# Fitting a nanobody to a NifU domain

How does a binder cover an oily patch while also satisfying the polar groups around it? The target here is a bacterial NIF system FeS cluster assembly NifU C-terminal domain-containing protein. Its site combines hydrophobic helix faces with glycine- and cysteine-containing loops, an aspartate and an arginine.

Target: MELNQKVKKIIDGVRPAVQADGGDVELVDVNAQTGVVTVRLHGACVGCALADITVHAGLEQRLRKSIPEITAVKVTA

Starting nanobody: EVQLQESGGGLVQAGGSLRLSCAASGSTLIGALPGWYRQAPGKQREVVAVIAFGIFTYYVDSVKGRFTISRDNAKNTVYLQMNSLKPEDTAVYYCNVRRYSNPDSGEWGKGTLVTVSS

Folding the sequences together gives this model.
Amino acid sequence: MELNQKVKKIIDGVRPAVQADGGDVELVDVNAQTGVVTVRLHGACVGCALADITVHAGLEQRLRKSIPEITAVKVTA
Amino acid sequence: EVQLQESGGGLVQAGGSLRLSCAASGSTLIGALPGWYRQAPGKQREVVAVIAFGIFTYYVDSVKGRFTISRDNAKNTVYLQMNSLKPEDTAVYYCNVRRYSNPDSGEWGKGTLVTVSS
């Protein structure tokens, strides 16, 4: 399974909970050379710095635990 | 308007455990960003733990592995399980609940005192 598909599967797994609270998470990019995953937050989670920090930390932990090639998560506008 | 009531504080010896509760009324926790904060005498209020979307958690480094935040939507309540308490955890603990759509609208509880004796 390609790295992008592994990452997408994890992101899709968390989306129902985020959507239930009025937000969403979009997978924007997976850089196979650096291991950096870029996501965009939508809806209720936009513009709340504490939510951004919490989601960023939580996603990074989940991805790095499951996929050793992942080094960091970036949240983009 | 959301009304918040903290409970569960008290005096405990170092190494002990406490469970704080923050009961919300007047609005649901769905679509909200609940968190626990603390303020020791002479210090600024600091974030302790936050739970986003019911599944993402953030903890200040000094409590990682000892404290657990959780949310029970059926009871409209946020919990903070505090284990392995240290004297430096002594503070008034506050819950705060804000909407993702309006992060400046957060309401504060009145606080519950936690005192950890050595």

All structures and effects on binding are computed, not measured. Numbering runs sequentially along each chain and follows no antibody scheme.

Initially, the nanobody's CDR2 lays Phe53, Ile55 and Phe56 against the target's helices, while its framework Arg71 forms a salt bridge with target Asp21. Each design is built on and compared with the best so far, the working design.

## 1. A52Y + G54N

Problem: Is A52Y + G54N predicted to bind more strongly than the starting nanobody?

Solution: Yes, far more strongly, and both substitutions carry forward. In CDR2, Ala52 touches only target Thr54. Tyr52 reaches target Cys45, Ala51 and Val55, and hydrogen-bonds to the Cys45 backbone. Gly54 merely grazes target Asp21, whereas Asn54 rests against it and hydrogen-bonds to the backbone of target Ala17. Either substitution may help by filling space while pairing with exposed backbone.

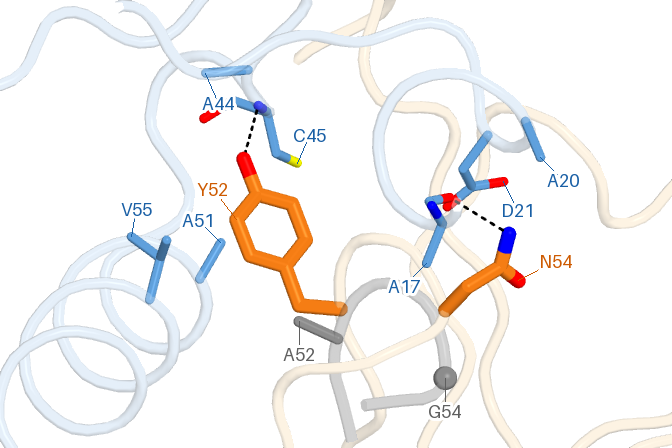
A52Y + G54N, with old side chains gray, new ones orange, and target residues including Ala17, Asp21 and Cys45 blue. Each close-up shows one of several predicted models, with close polar atoms joined by dashes; some don't hold up in repeat predictions, and the text doesn't count them.

## 2. Y58K + R98P

Problem: Is Y58K + R98P expected to increase affinity?

Solution: No, a large decrease is expected, with no reliable binding pose. Lysine removes the Tyr58 ring that covers target Leu50 and Thr54. Arg98 only brushes target Cys48, but proline there could distort CDR3.

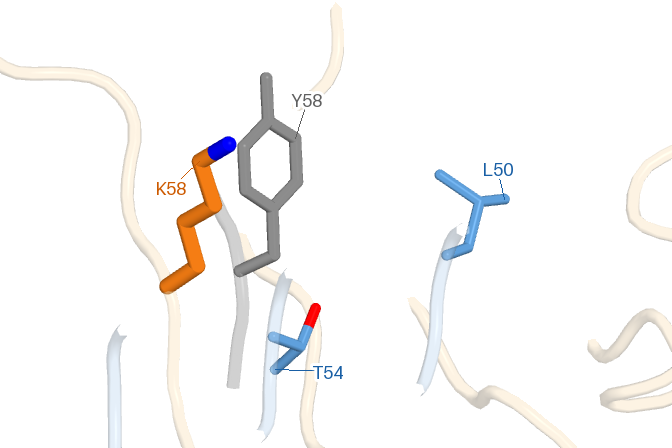
Y58K beside target Leu50 and Thr54.

## 3. Y52W + I55H

Problem: Does Y52W + I55H make a better binder?

Solution: No, a much worse one is predicted, and its placement is uncertain. Tryptophan is bulkier than Tyr52 and lacks its hydroxyl. Histidine brings a polar ring where Ile55 meets target Val14, Ala17 and Arg62. Either could spoil the fit.

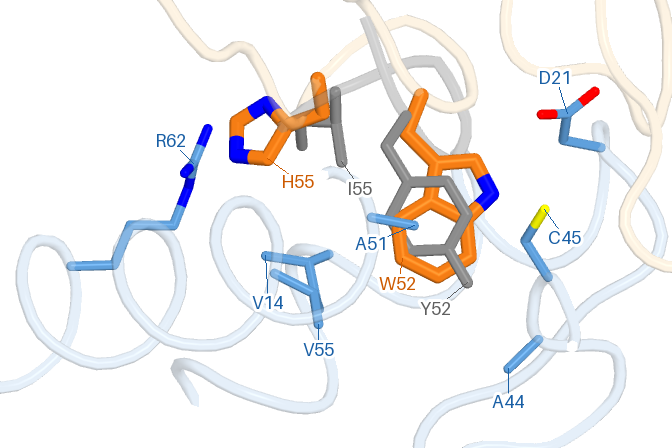
Y52W + I55H laid onto the earlier pose, near target Val14, Cys45 and Arg62.

## 4. Y52E + I55L

Problem: Does Y52E + I55L weaken or strengthen the predicted grip?

Solution: It weakens it greatly, leaving no dependable pose. Glutamate would put a charge beside hydrophobic target Ala51 and Val55, which is probably costly. Leucine keeps position 55 oily but branches differently, so it may also contribute.

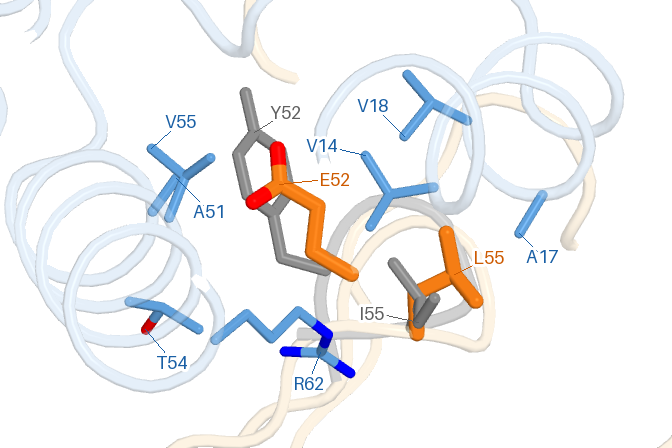
Y52E + I55L laid onto the earlier pose, near target Val14, Ala51 and Val55.

## 5. R99P + Y100F

Problem: Is R99P + Y100F a stronger binder than the working design?

Solution: Yes, it is predicted to be stronger, and both CDR3 substitutions stay. Phe100 gives up tyrosine's hydrogen bond to target Asp21 but still lies against Asp21 and Cys45. It adds contact with target Ala44 and a backbone-to-backbone hydrogen bond with target Val46. Position 99 only skims the target before and after, so proline may act, if at all, by stiffening the loop.

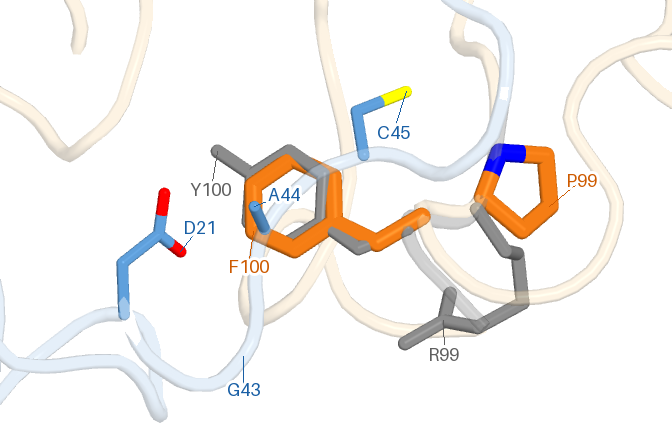
R99P + Y100F beside target Asp21, Ala44 and Cys45.

## 6. Y52V + F53M

Problem: Should Y52V + F53M raise affinity?

Solution: No, a steep drop is expected. Val52 touches target Ala51, Thr54 and Val55 but loses the hydrogen bond to Cys45. Phe53 spans target Val18, Gly23, Gly43 and Ala44, while Met53 retains only Val18. Both positions lose the target's loops, a plausible cause of the drop.

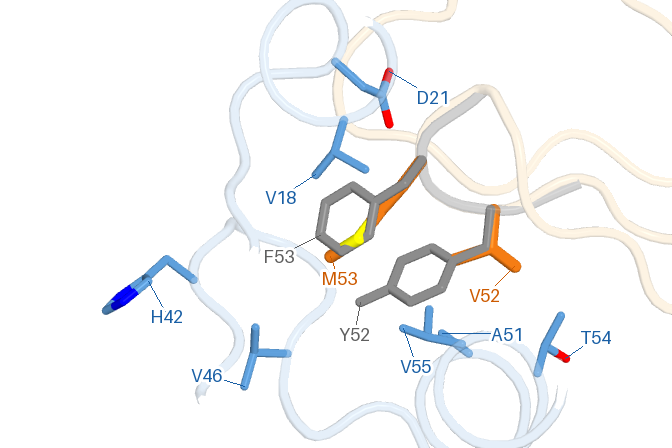
Y52V + F53M among target Val18, Ala51, Thr54 and Val55.

## 7. A32S + P34V

Problem: Does A32S + P34V improve the binder?

Solution: Yes, predicted binding improves, and both CDR1 substitutions join the working design. Position 32 still just grazes target Asp21, and neither Pro34 nor Val34 makes steady target contact. The binder's Leu33 regains contact with target Ala51, while its Phe100 loses the bond to target Val46. These contacts do not clearly explain the gain.

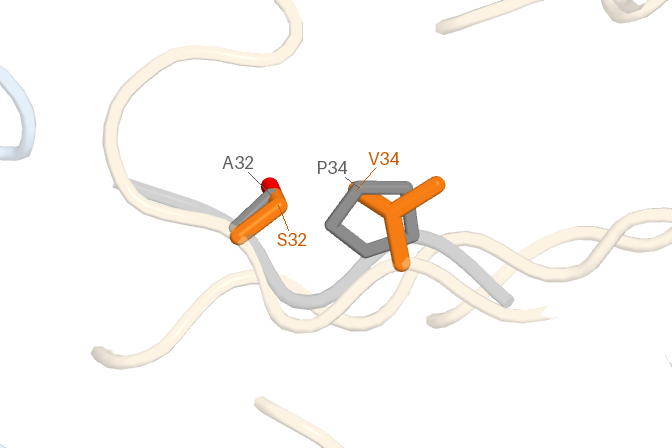
A32S + P34V, with no target residue close enough to draw.

## 8. L33R + Y58F

Problem: Does L33R + Y58F loosen or tighten the modelled grip?

Solution: It loosens it sharply, and no trustworthy pose emerges. Arginine introduces charge where Leu33 meets target Ala51. Phe58 keeps the ring that faces target Leu50 and Thr54 but drops the hydroxyl. The arginine looks more disruptive, though the pair cannot be separated.

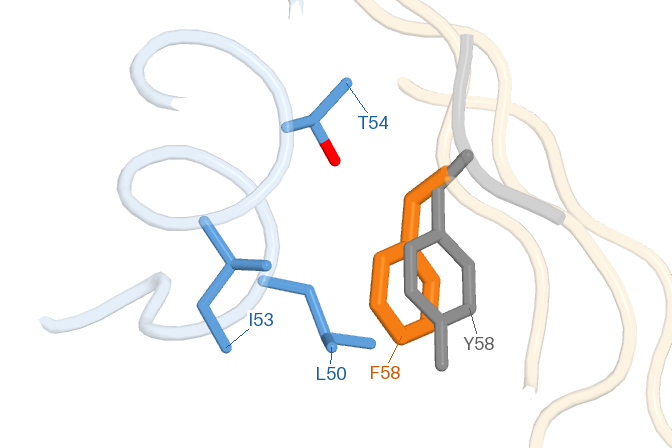
Y58F beside target Leu50, Ile53 and Thr54.

## 9. G31K + I55Q

Problem: Is G31K + I55Q predicted to outbind the working design?

Solution: No, it comes out far weaker. Lys31 preserves the backbone hydrogen bond to target Asp21 and adds contact with Gly22. Gln55 keeps its backbone bond to target Arg62 but no longer nestles against Val14 or Arg62. The binder's Asn54 also loses its bond to target Ala17. Poorer hydrophobic cover of the helices may be responsible.

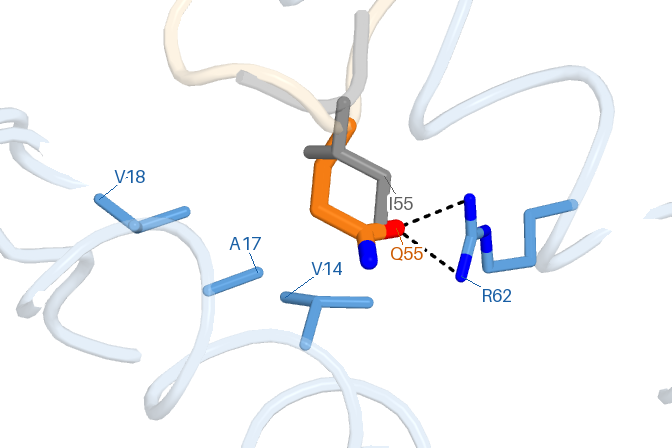
I55Q near target Val14, Ala17 and Arg62.

## 10. Y58G + F100R

Problem: Is an affinity gain expected from Y58G + F100R?

Solution: No, a large loss is expected. Arg100 hydrogen-bonds to the backbones of target Asp21, Gly22 and Gly43, which the Phe100 ring cannot do. Gly58, however, abandons target Leu50 and scarcely reaches Thr54. The new bonds apparently fail to offset the lost packing or the cost of stripping water from arginine.

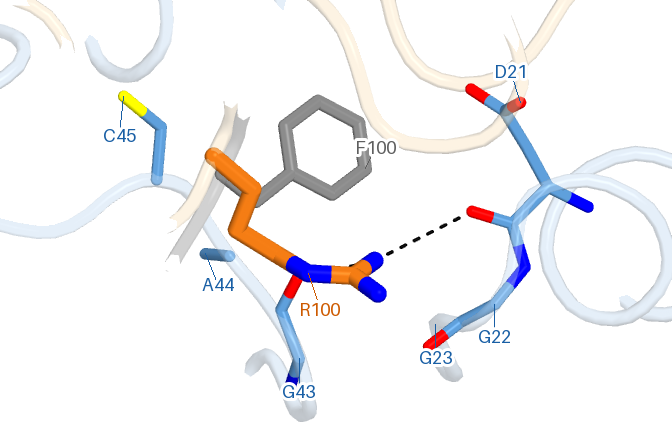
F100R beside target Asp21, Gly22 and Gly43.

## 11. G31R + F56Y

Problem: Does G31R + F56Y yield a better binder?

Solution: No, a far worse one is predicted, without a convincing pose. Phe56 sits among target Val14, Val18, Val55 and Leu59, where an added hydroxyl would probably lack a partner. Arginine could also crowd the spot where Gly31 bonds to target Asp21.

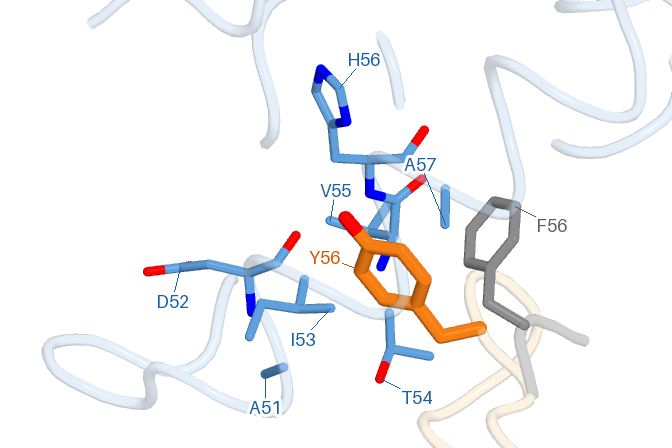
F56Y laid onto the earlier pose, with target Ala51 through Ala57.

## 12. V50I + F53P

Problem: Does V50I + F53P weaken or strengthen the computed hold?

Solution: It weakens it severely, and the pose becomes uncertain. Proline removes both the Phe53 ring and its backbone NH, at a position whose backbone hydrogen-bonds to target Asp21. Isoleucine adds bulk where Val50 meets target Leu50, a milder change that is not tested alone.

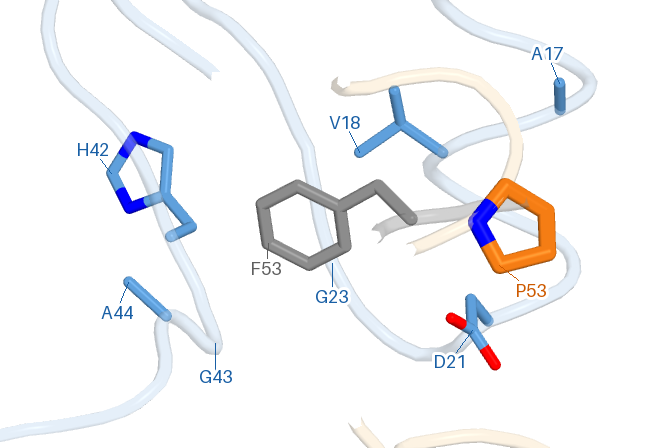
F53P laid onto the earlier pose, near target Val18, Asp21 and Gly43.

## 13. Y52R + I55R

Problem: Is Y52R + I55R a stronger binder than the working design?

Solution: No, it is predicted to be much weaker and cannot be placed reliably. Both arginines would bring charge onto largely nonpolar surfaces, and the one replacing Ile55 might also repel target Arg62.

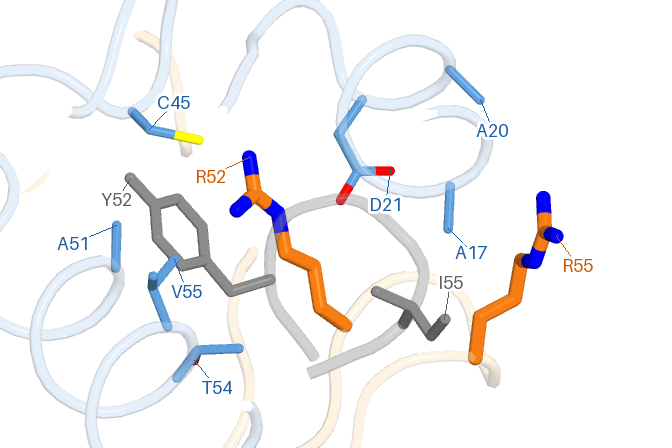
Y52R + I55R with target Ala17, Asp21, Cys45 and Val55.

## 14. Y52F + I55F

Problem: Is Y52F + I55F expected to boost affinity?

Solution: No, a large decrease is expected, with no credible pose. Phe52 lacks the hydroxyl for bonding to the backbone of target Cys45, and Phe55 may be too large for isoleucine's place beside target Val14 and Ala17. Hydrophobicity alone seems insufficient.

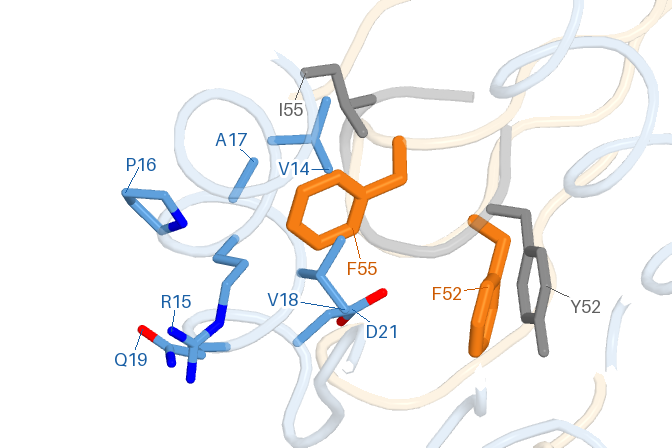
Y52F + I55F laid onto the earlier pose, near target Val14, Ala17 and Asp21.

## 15. S32N + F53Y

Problem: Does S32N + F53Y make this nanobody bind better?

Solution: No, predicted binding is much worse. Asn32, like serine, hardly meets target Asp21. Tyr53 gains a hydrogen bond to the backbone of target His42 but loses contact with Gly43 and Ala44. The binder's Tyr52 also loses its bond to target Cys45, suggesting that the new hydroxyl shifts CDR2.

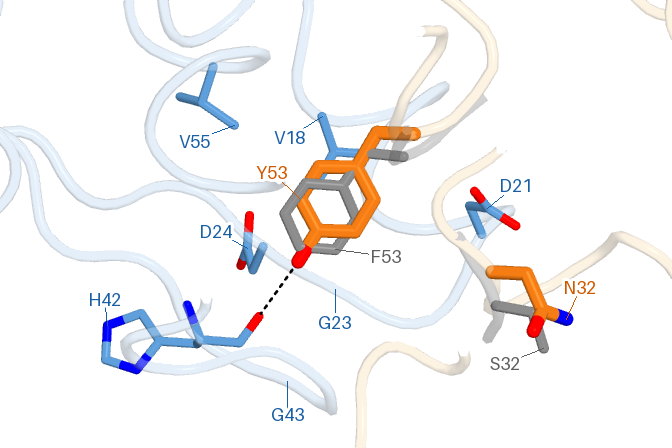
S32N + F53Y with target Val18, Asp21 and His42.

## 16. F53L + F100P

Problem: Does F53L + F100P tighten or loosen the predicted grip?

Solution: It loosens it greatly. Leu53 retains target Val18 and the backbone bond to Asp21 but loses Gly23, Gly43 and Ala44. Pro100 makes no steady contact, whereas Phe100 covers target Asp21, Ala44 and Cys45. Removing both rings probably leaves the target's loops poorly covered.

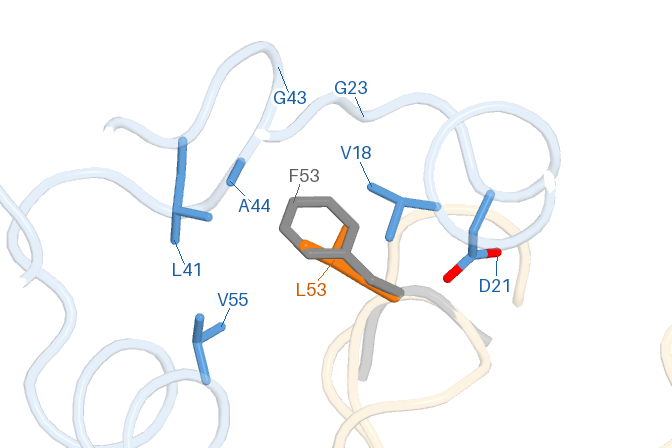
F53L among target Val18, Gly23, Gly43 and Ala44.

## What this target wants

The best overall is design 7, carrying A32S + P34V + A52Y + G54N + R99P + Y100F. It is predicted to bind far better than the start, with a confidently modelled interface.

Final nanobody: EVQLQESGGGLVQAGGSLRLSCAASGSTLIGSLVGWYRQAPGKQREVVAVIYFNIFTYYVDSVKGRFTISRDNAKNTVYLQMNSLKPEDTAVYYCNVRPFSNPDSGEWGKGTLVTVSS

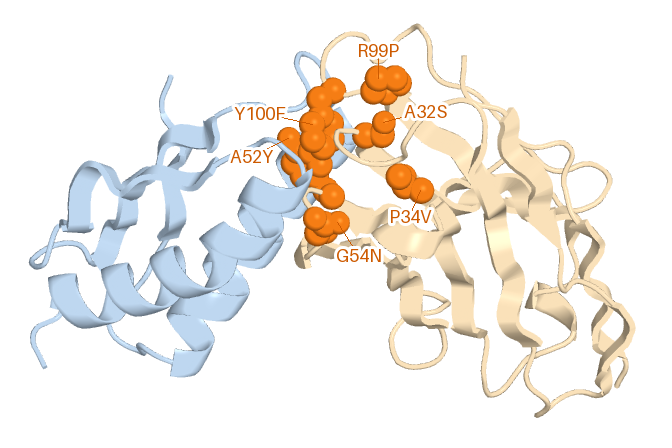
The final complex, with the target pale blue, the binder pale orange and side chains that differ from the start as orange spheres.

Because substitutions come in pairs, preferences at single positions are inferences. The predictions favor a closely fitted CDR2. Tyr52 and Asn54 combine packing with hydrogen bonds to the target's backbone, Phe53 bridges helix and loops, and Ile55 and Phe56 cover the hydrophobic helix faces. Tyr58 supplies a ring against target Leu50 and Thr54.

Around this core, they favor the binder's Pro99 with aromatic Phe100 beside the cysteine loop, and Ser32 with Val34 in CDR1. The binder's Gly31 and Arg71 provide polar partners for target Asp21.

The predictions disfavor new charge or polarity against the oily patch, the loss of interface rings, and even modest reshaping of the CDR2 core. Extra hydrogen bonds appear worthwhile only when the surrounding packing survives.